The binder covered a surface formed mainly by β-strands on its target, a translation elongation factor EFG/EF2 domain-containing protein from Streptomyces. There, a small hydrophobic patch was bordered by acidic side chains, loops and a helix. All structures and binding effects described here were predicted by computation, and none was measured in a laboratory.

Target sequence: MANGRSITGRPEPAVVTALPRAVPGIRVCVRLNLGGCGPYAHIVADVEPPGPVGGLELLSAVPEELLPREHLPALREGLLEGLDGVAAAVLVTGGHYHDVDSCDLGYLIAGRQAGRAALVGAGLLPPGEAETLRWASWPGRPRPRRGRTDRRP

Starting minibinder sequence: VELGDPNDPGPGGRAMRRLIRLLDMADDYRRAIVLLQRIIARLQRELAAAIGARDEPEQRKVAASLRDKRAALEDTEAGLVETERQLRAM

A model of the two together, with the target as the first chain:
Amino acid sequence: MANGRSITGRPEPAVVTALPRAVPGIRVCVRLNLGGCGPYAHIVADVEPPGPVGGLELLSAVPEELLPREHLPALREGLLEGLDGVAAAVLVTGGHYHDVDSCDLGYLIAGRQAGRAALVGAGLLPPGEAETLRWASWPGRPRPRRGRTDRRP
Amino acid sequence: VELGDPNDPGPGGRAMRRLIRLLDMADDYRRAIVLLQRIIARLQRELAAAIGARDEPEQRKVAASLRDKRAALEDTEAGLVETERQLRAM
Repeated sequence: MANGRSITGRPEPAVVTALPRAVPGIRVCVRLNLGGCGPYAHIVADVEPPGPVGGLELLSAVPEELLPREHLPALREGLLEGLDGVAAAVLVTGGHYHDVDSCDLGYLIAGRQAGRAALVGAGLLPPGEAETLRWASWPGRPRPRRGRTDRRP
Repeated sequence: VELGDPNDPGPGGRAMRRLIRLLDMADDYRRAIVLLQRIIARLQRELAAAIGARDEPEQRKVAASLRDKRAALEDTEAGLVETERQLRAM
């Protein structure tokens, strides 16, 4: 049994967790219709355990046309919120850009859902939390259990 | 082309802002290449494990992922080469 205060309190940040396993292929396609111009963002990303620096590393392997770099700060902000202090390396491997509807708000929401999806996929959140991620999908996404009577989200 | 103050709206300022952007892009491509290489190494280990476990569905899944990530690495490397070409042309 490990006590975080007595075992881990020496050299490392006390409660910061590293993502324990990769959650690849997270697709998030945010499409909101707020006032006729919806926030839109569409990314595909791998979320990996962190590199040696720790914290959140966000990198893109896609051309500017699929994810203009101006939106990376909003995407990063969303990921920081969604990962909730869990360290990870995130590689954007796909996307789609719409020159009118794509916006920072869309990327903020996309980052938040991608971060939460990574926590579910890595086992840091209960599988039922996936049901709140309406715009996210990934190959290992938990399916709702049929016949379960005491499900907790 | 003479480089100017990056806040200057004239041609020297525009050239400076382009230079800064290209340097940042090149750095990001290099970091993405390192991350992709790490992902590929992990997938290679997972493939070896799936082969050892005789888990053919897992083997196919990991092999497909490897193929995708190798293609992404090639695309990212091409992006770096192009960015470096544009830097040299300045």

The binder's first helix laid Arg31, Leu35 and Leu36 on the patch, formed by target Leu59, Ala89 and Leu91. Around it, binder Ile39 and Arg42 met target Glu48, Arg38 reached the backbone of target Pro49, and Asp28 paired with target Arg69. From the second helix, Lys69 reached target Asp46. Each step made one swap in the incumbent, the best binder design up to that point.

## Step 1: L35M

Binder Leu35, which rested on target Leu59, Ala89 and Leu91, became methionine. Predicted affinity fell, and leucine stayed. Methionine kept Leu59 and Leu91 and reached target Glu57 and Val90, but left Ala89, while binder Arg38 lost its hydrogen bond to target Pro49. The longer chain may have shifted how the helix sat.

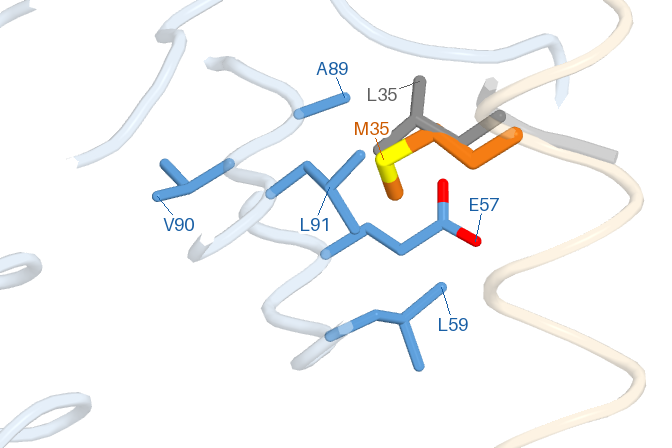
L35M is shown with the old side chain in gray, the new one in orange, and target Glu57, Leu59, Ala89, Val90 and Leu91 in blue. In every panel, a dashed line is a polar contact in that particular model; a bond that most other predictions lack is treated as absent in the text.

## Step 2: K69Y

Tyrosine replaced binder Lys69, the second helix's salt-bridge partner for target Asp46. The swap lowered predicted affinity and was dropped. The variant could not be placed reliably on the target, perhaps because a bulky, neutral ring paired poorly with the aspartate.

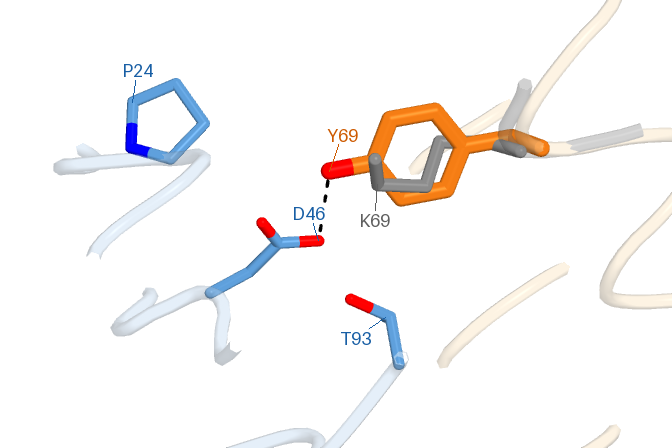
K69Y appears beside target Pro24, Asp46 and Thr93.

## Step 3: K69H

The same lysine, still paired with target Asp46, was changed to histidine. Predicted affinity rose, making this variant the incumbent. His69 hydrogen-bonded to Asp46, and binder Arg31 gained a salt bridge with target Glu57. The compact ring may have held the aspartate with less loss of side-chain freedom than lysine, although the added bridge could also have contributed.

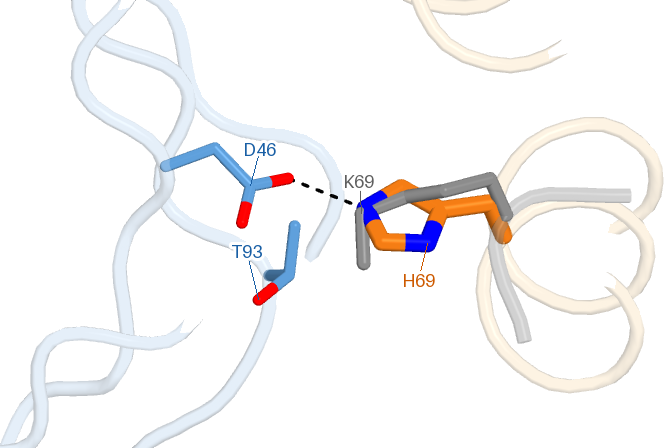
K69H is drawn with target Asp46 and Thr93.

## Step 4: R31E

On the first helix, Arg31 lay against target Leu59 and bridged to target Glu57. Exchanging it for glutamate brought a large fall in predicted affinity, so arginine remained. No dependable bound arrangement emerged. Reversing the charge probably turned attraction to Glu57 into repulsion, and the shorter chain offered less cover for Leu59.

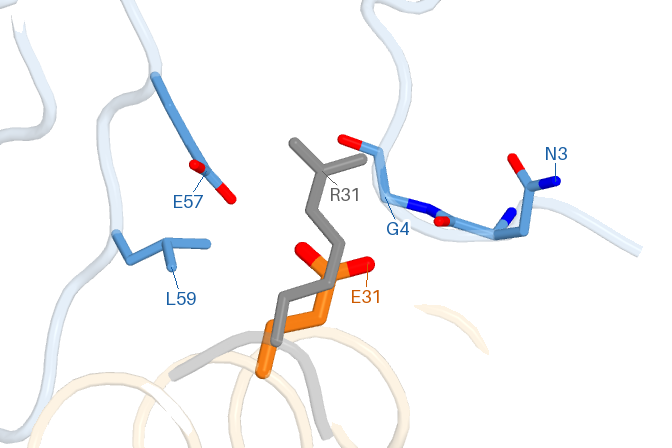
R31E is shown with target Asn3, Gly4, Glu57 and Leu59.

## Step 5: R38V

Valine took the place of binder Arg38, which hydrogen-bonded to the backbone of Pro49 in a target loop. Predicted affinity fell sharply, and the incumbent stood. The variant's position on the target was uncertain. Valine has neither the reach nor a side-chain donor for that bond, and it suits helices less well, so either cost could have mattered.

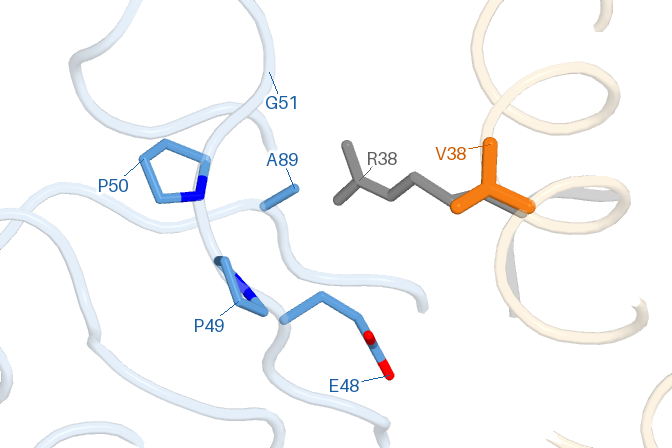
R38V, laid onto the earlier design's pose, is shown with target Glu48, Pro49, Pro50, Gly51 and Ala89.

## Step 6: L36I

Leu36 of the first helix, in contact with target Leu91, was swapped for its isomer isoleucine. A rise in predicted affinity followed, and the swap was carried forward with K69H. Ile36 touched the same Leu91, so the contacts alone did not explain the gain.

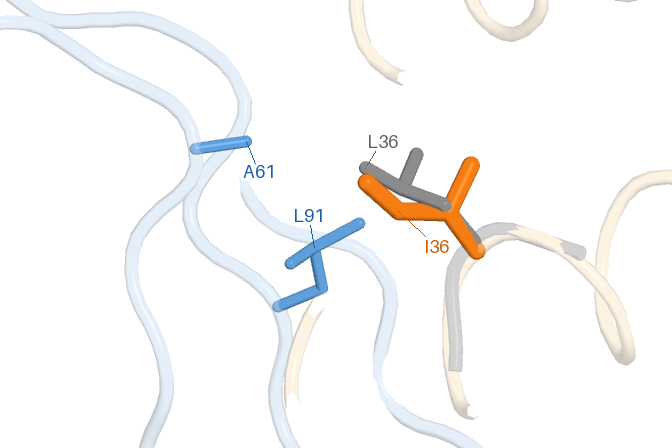
L36I appears with target Ala61 and Leu91.

## Step 7: H69R

Binder His69, hydrogen-bonded to target Asp46, became arginine. Predicted affinity was essentially unchanged, and histidine was retained. The arginine formed a salt bridge with Asp46. Since lysine had also made such a bridge yet ranked below histidine, the geometry of the polar contact seemed to matter more than charge alone.

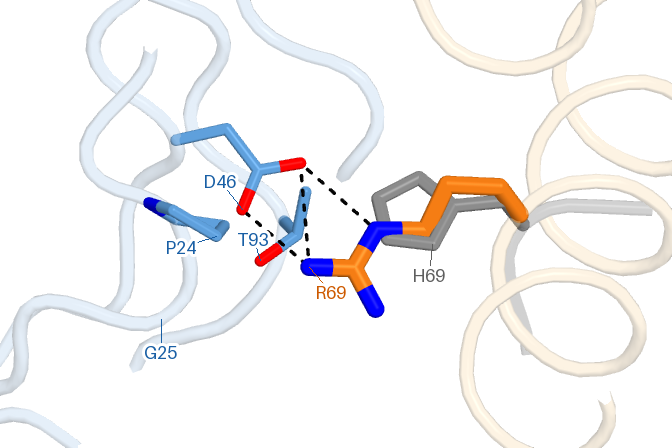
H69R is drawn beside target Pro24, Gly25, Asp46 and Thr93.

## Step 8: R42M

Methionine replaced Arg42 of the first helix, which touched target Ala22 and formed a salt bridge with target Glu48. Predicted affinity fell steeply, and the swap was discarded. The complex could not be modelled with confidence. Methionine preserved much of the length but none of the charge, pointing to the salt bridge as the likely loss.

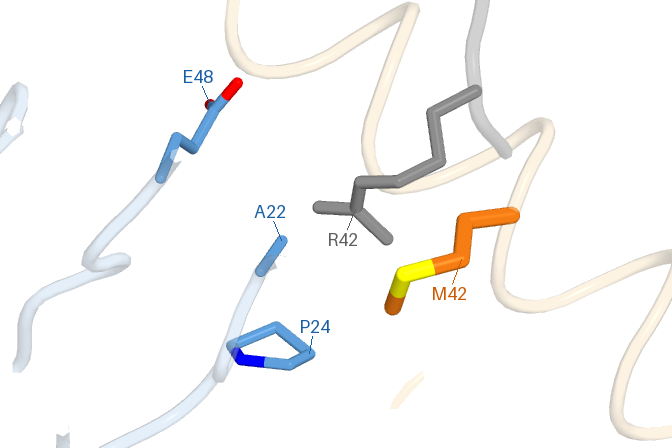
R42M is shown near target Ala22, Pro24 and Glu48.

## Step 9: L35S

Binder Leu35, by now nestled among target Glu48, Leu59, Ala89 and Leu91, was changed to serine. The fall in predicted affinity was large, and leucine was kept. No reliable binding mode was found. A small polar side chain would probably have left the middle of the hydrophobic patch unfilled.

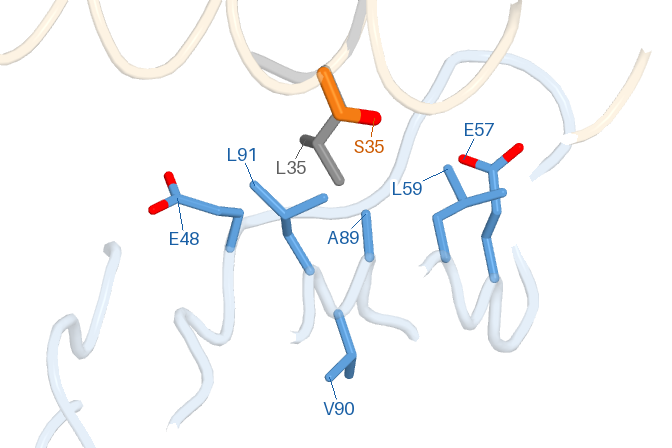
L35S, laid onto the earlier design's pose, appears among target Glu48, Glu57, Leu59, Ala89, Val90 and Leu91.

## Step 10: R42S

Serine was substituted for binder Arg42, the partner of target Ala22 and Glu48. Predicted affinity fell far below that of the incumbent, which stayed in place. This variant also lacked a trustworthy placement. Neither a long nonpolar chain nor a short polar one had stood in for arginine, suggesting a need for positive charge within reach of Glu48.

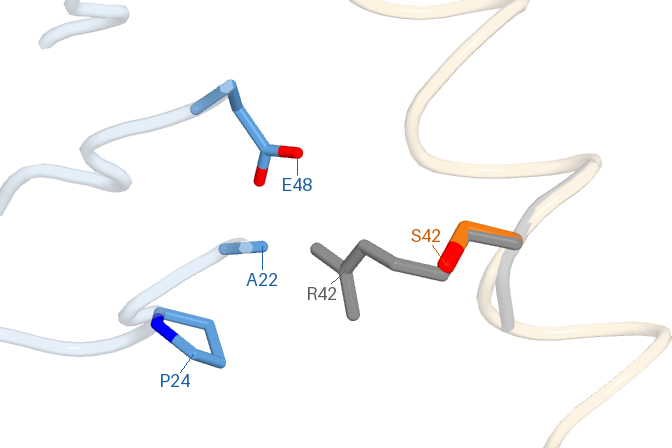
R42S, laid onto the earlier design's pose, is drawn with target Ala22, Pro24 and Glu48.

## Step 11: R31M

Binder Arg31, which lay along target Glu57 and Leu59 and paired with the glutamate's charge, became methionine. The swap caused a steep fall in predicted affinity and was not adopted. The bound geometry was unresolved. Together with R31E, this implied that hydrophobic cover for Leu59 was insufficient without a positive group beside the acidic rim.

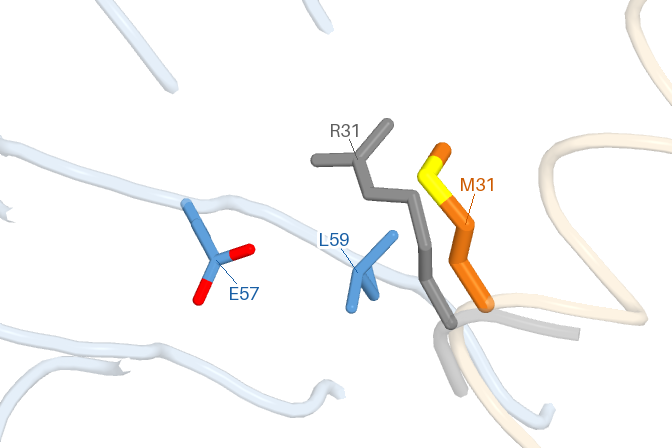
R31M is shown next to target Glu57 and Leu59.

## Step 12: G79R

Gly79 of the second helix, which had no consistent contact with the target, was replaced by arginine. Predicted affinity rose sharply, and G79R joined K69H and L36I in the incumbent. Arg79 hydrogen-bonded to the backbone of target Ala61 and leaned on Pro63 in the same loop. Elsewhere, binder Met25 settled against target Arg69, while binder Arg21 came close to that like charge. Anchoring the loop probably outweighed any repulsion, and replacing glycine may also have steadied the helix.

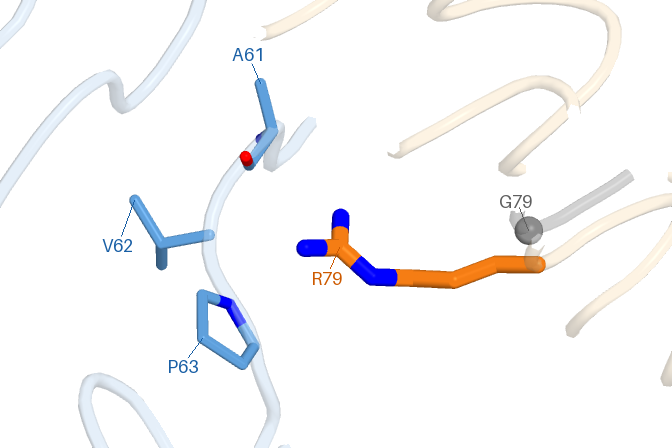
G79R appears beside target Ala61, Val62 and Pro63.

## Step 13: L35I

Isoleucine replaced binder Leu35, still seated on target Glu48, Leu59, Ala89 and Leu91. Predicted affinity fell a long way, leaving the incumbent unchanged. No convincing model of the complex resulted. Because the isomers match in size and are similarly hydrophobic, shape was the likely cause: branching next to the backbone, favored at position 36, apparently fitted poorly here.

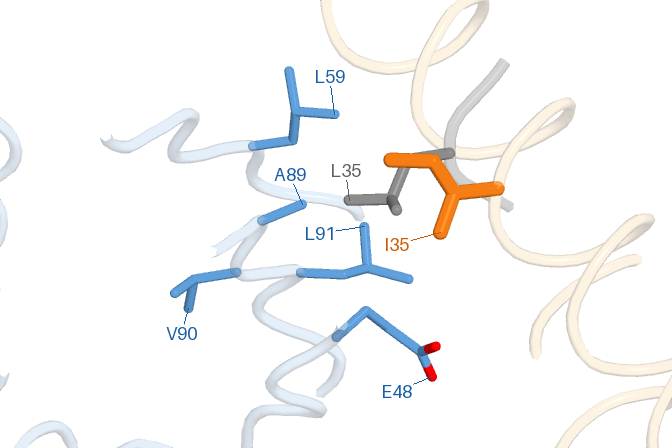
L35I is drawn among target Glu48, Leu59, Ala89, Val90 and Leu91.

## Step 14: R79M

Binder Arg79, which bonded to the backbone of target Ala61 and touched target Pro63, was exchanged for methionine. Predicted affinity fell, so arginine was retained. Methionine lay against target Ala61, Val62 and Pro63 but made no hydrogen bond. Nonpolar contact with the loop seemed unable to replace the polar anchor.

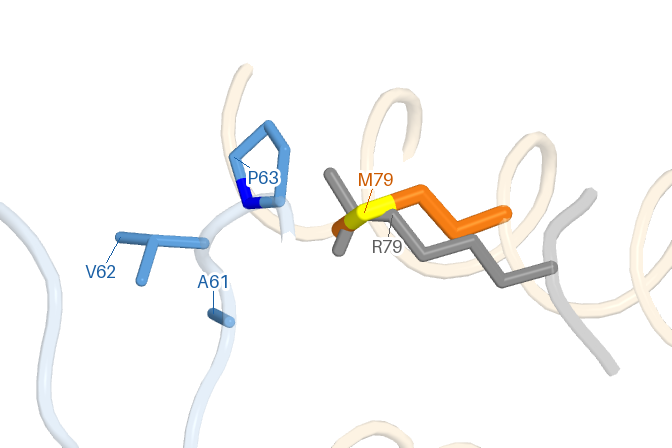
R79M is shown with target Ala61, Val62 and Pro63.

## Step 15: L35Y

Tyrosine was placed at binder position 35, where leucine contacted target Glu48, Leu59, Ala89 and Leu91. The result was a fall in predicted affinity, and the incumbent held. The ring gave up Leu91, kept the other partners, and both touched and hydrogen-bonded to target Glu57. Binder Asp28 gained contact with target Leu59 and a hydrogen bond to the backbone of target Ser60, binder Tyr29 met target Ala61, and binder Arg21 moved away from target Arg69. However, binder Arg38 lost target Pro49, and binder Ile39 lost target Leu91. As with methionine, the helix probably shifted, at a cost the new contacts did not repay.

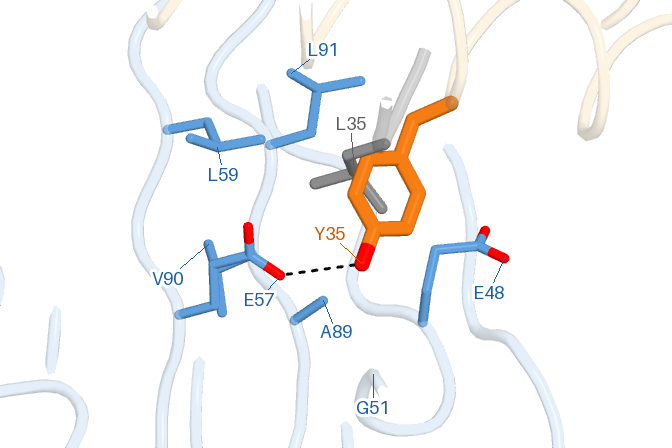
L35Y appears among target Glu48, Gly51, Glu57, Leu59, Ala89, Val90 and Leu91.

## Step 16: I39L

Ile39 of the first helix, resting on target Glu48 and Leu91, became leucine. Predicted affinity fell heavily, and isoleucine stayed. How the variant would sit on the target was unclear. Isoleucine's branch near the backbone may have filled a space that leucine could not.

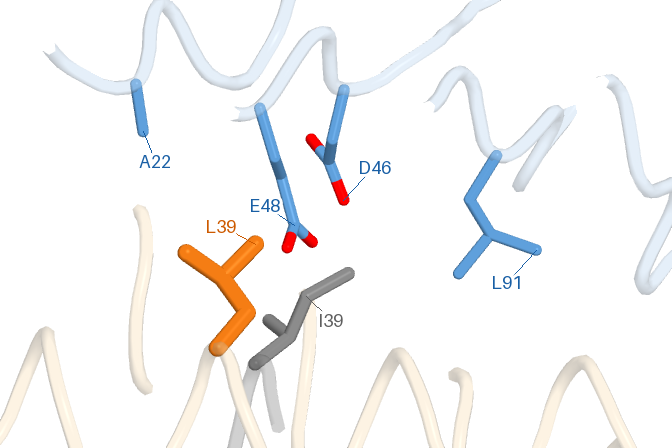
I39L is drawn with target Ala22, Asp46, Glu48 and Leu91.

## The resulting design

The best design carried L36I, K69H and G79R. Its predicted affinity was far above that of the starting design, and its interface was modelled with confidence.

Final sequence: VELGDPNDPGPGGRAMRRLIRLLDMADDYRRAIVLIQRIIARLQRELAAAIGARDEPEQRKVAASLRDHRAALEDTEARLVETERQLRAM

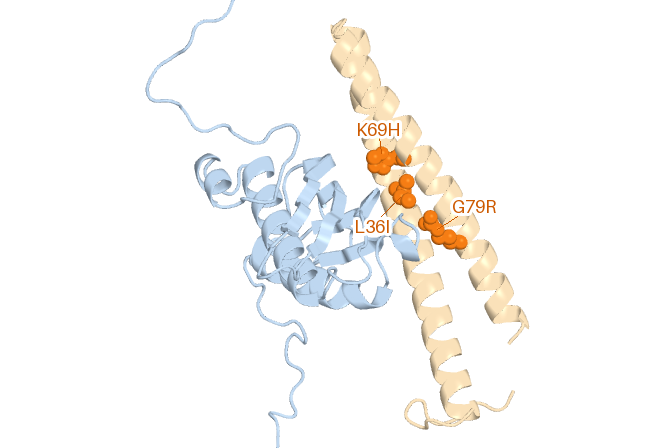
The whole final complex is shown with the target in pale blue, the binder in pale orange, and the side chains from L36I, K69H and G79R as orange spheres.

## What the predictions favored

On the hydrophobic patch, the predictions favored precisely shaped aliphatic side chains from the binder: leucine at 35 and isoleucine at 36 and 39. Around it, they favored binder arginines at 31, over target Leu59 near Glu57; at 38, on the backbone of target Pro49; and at 42, paired with target Glu48. The Glu57 salt bridge was absent from the final model, so its own importance remained uncertain. Binder Asp28 still paired with target Arg69 but was never varied. On the second helix, histidine or arginine at 69 suited target Asp46, and arginine at 79 gave the largest predicted gain, extending the interface to the target loop from Ala61 to Pro63.

The predictions disfavored replacing those interface arginines with neutral or acidic residues, putting tyrosine at binder position 69, and treating leucine and isoleucine as interchangeable. They also disfavored a small polar residue at binder position 35, or a longer or bulkier one that gained contacts at the expense of the hydrogen bond to target Pro49.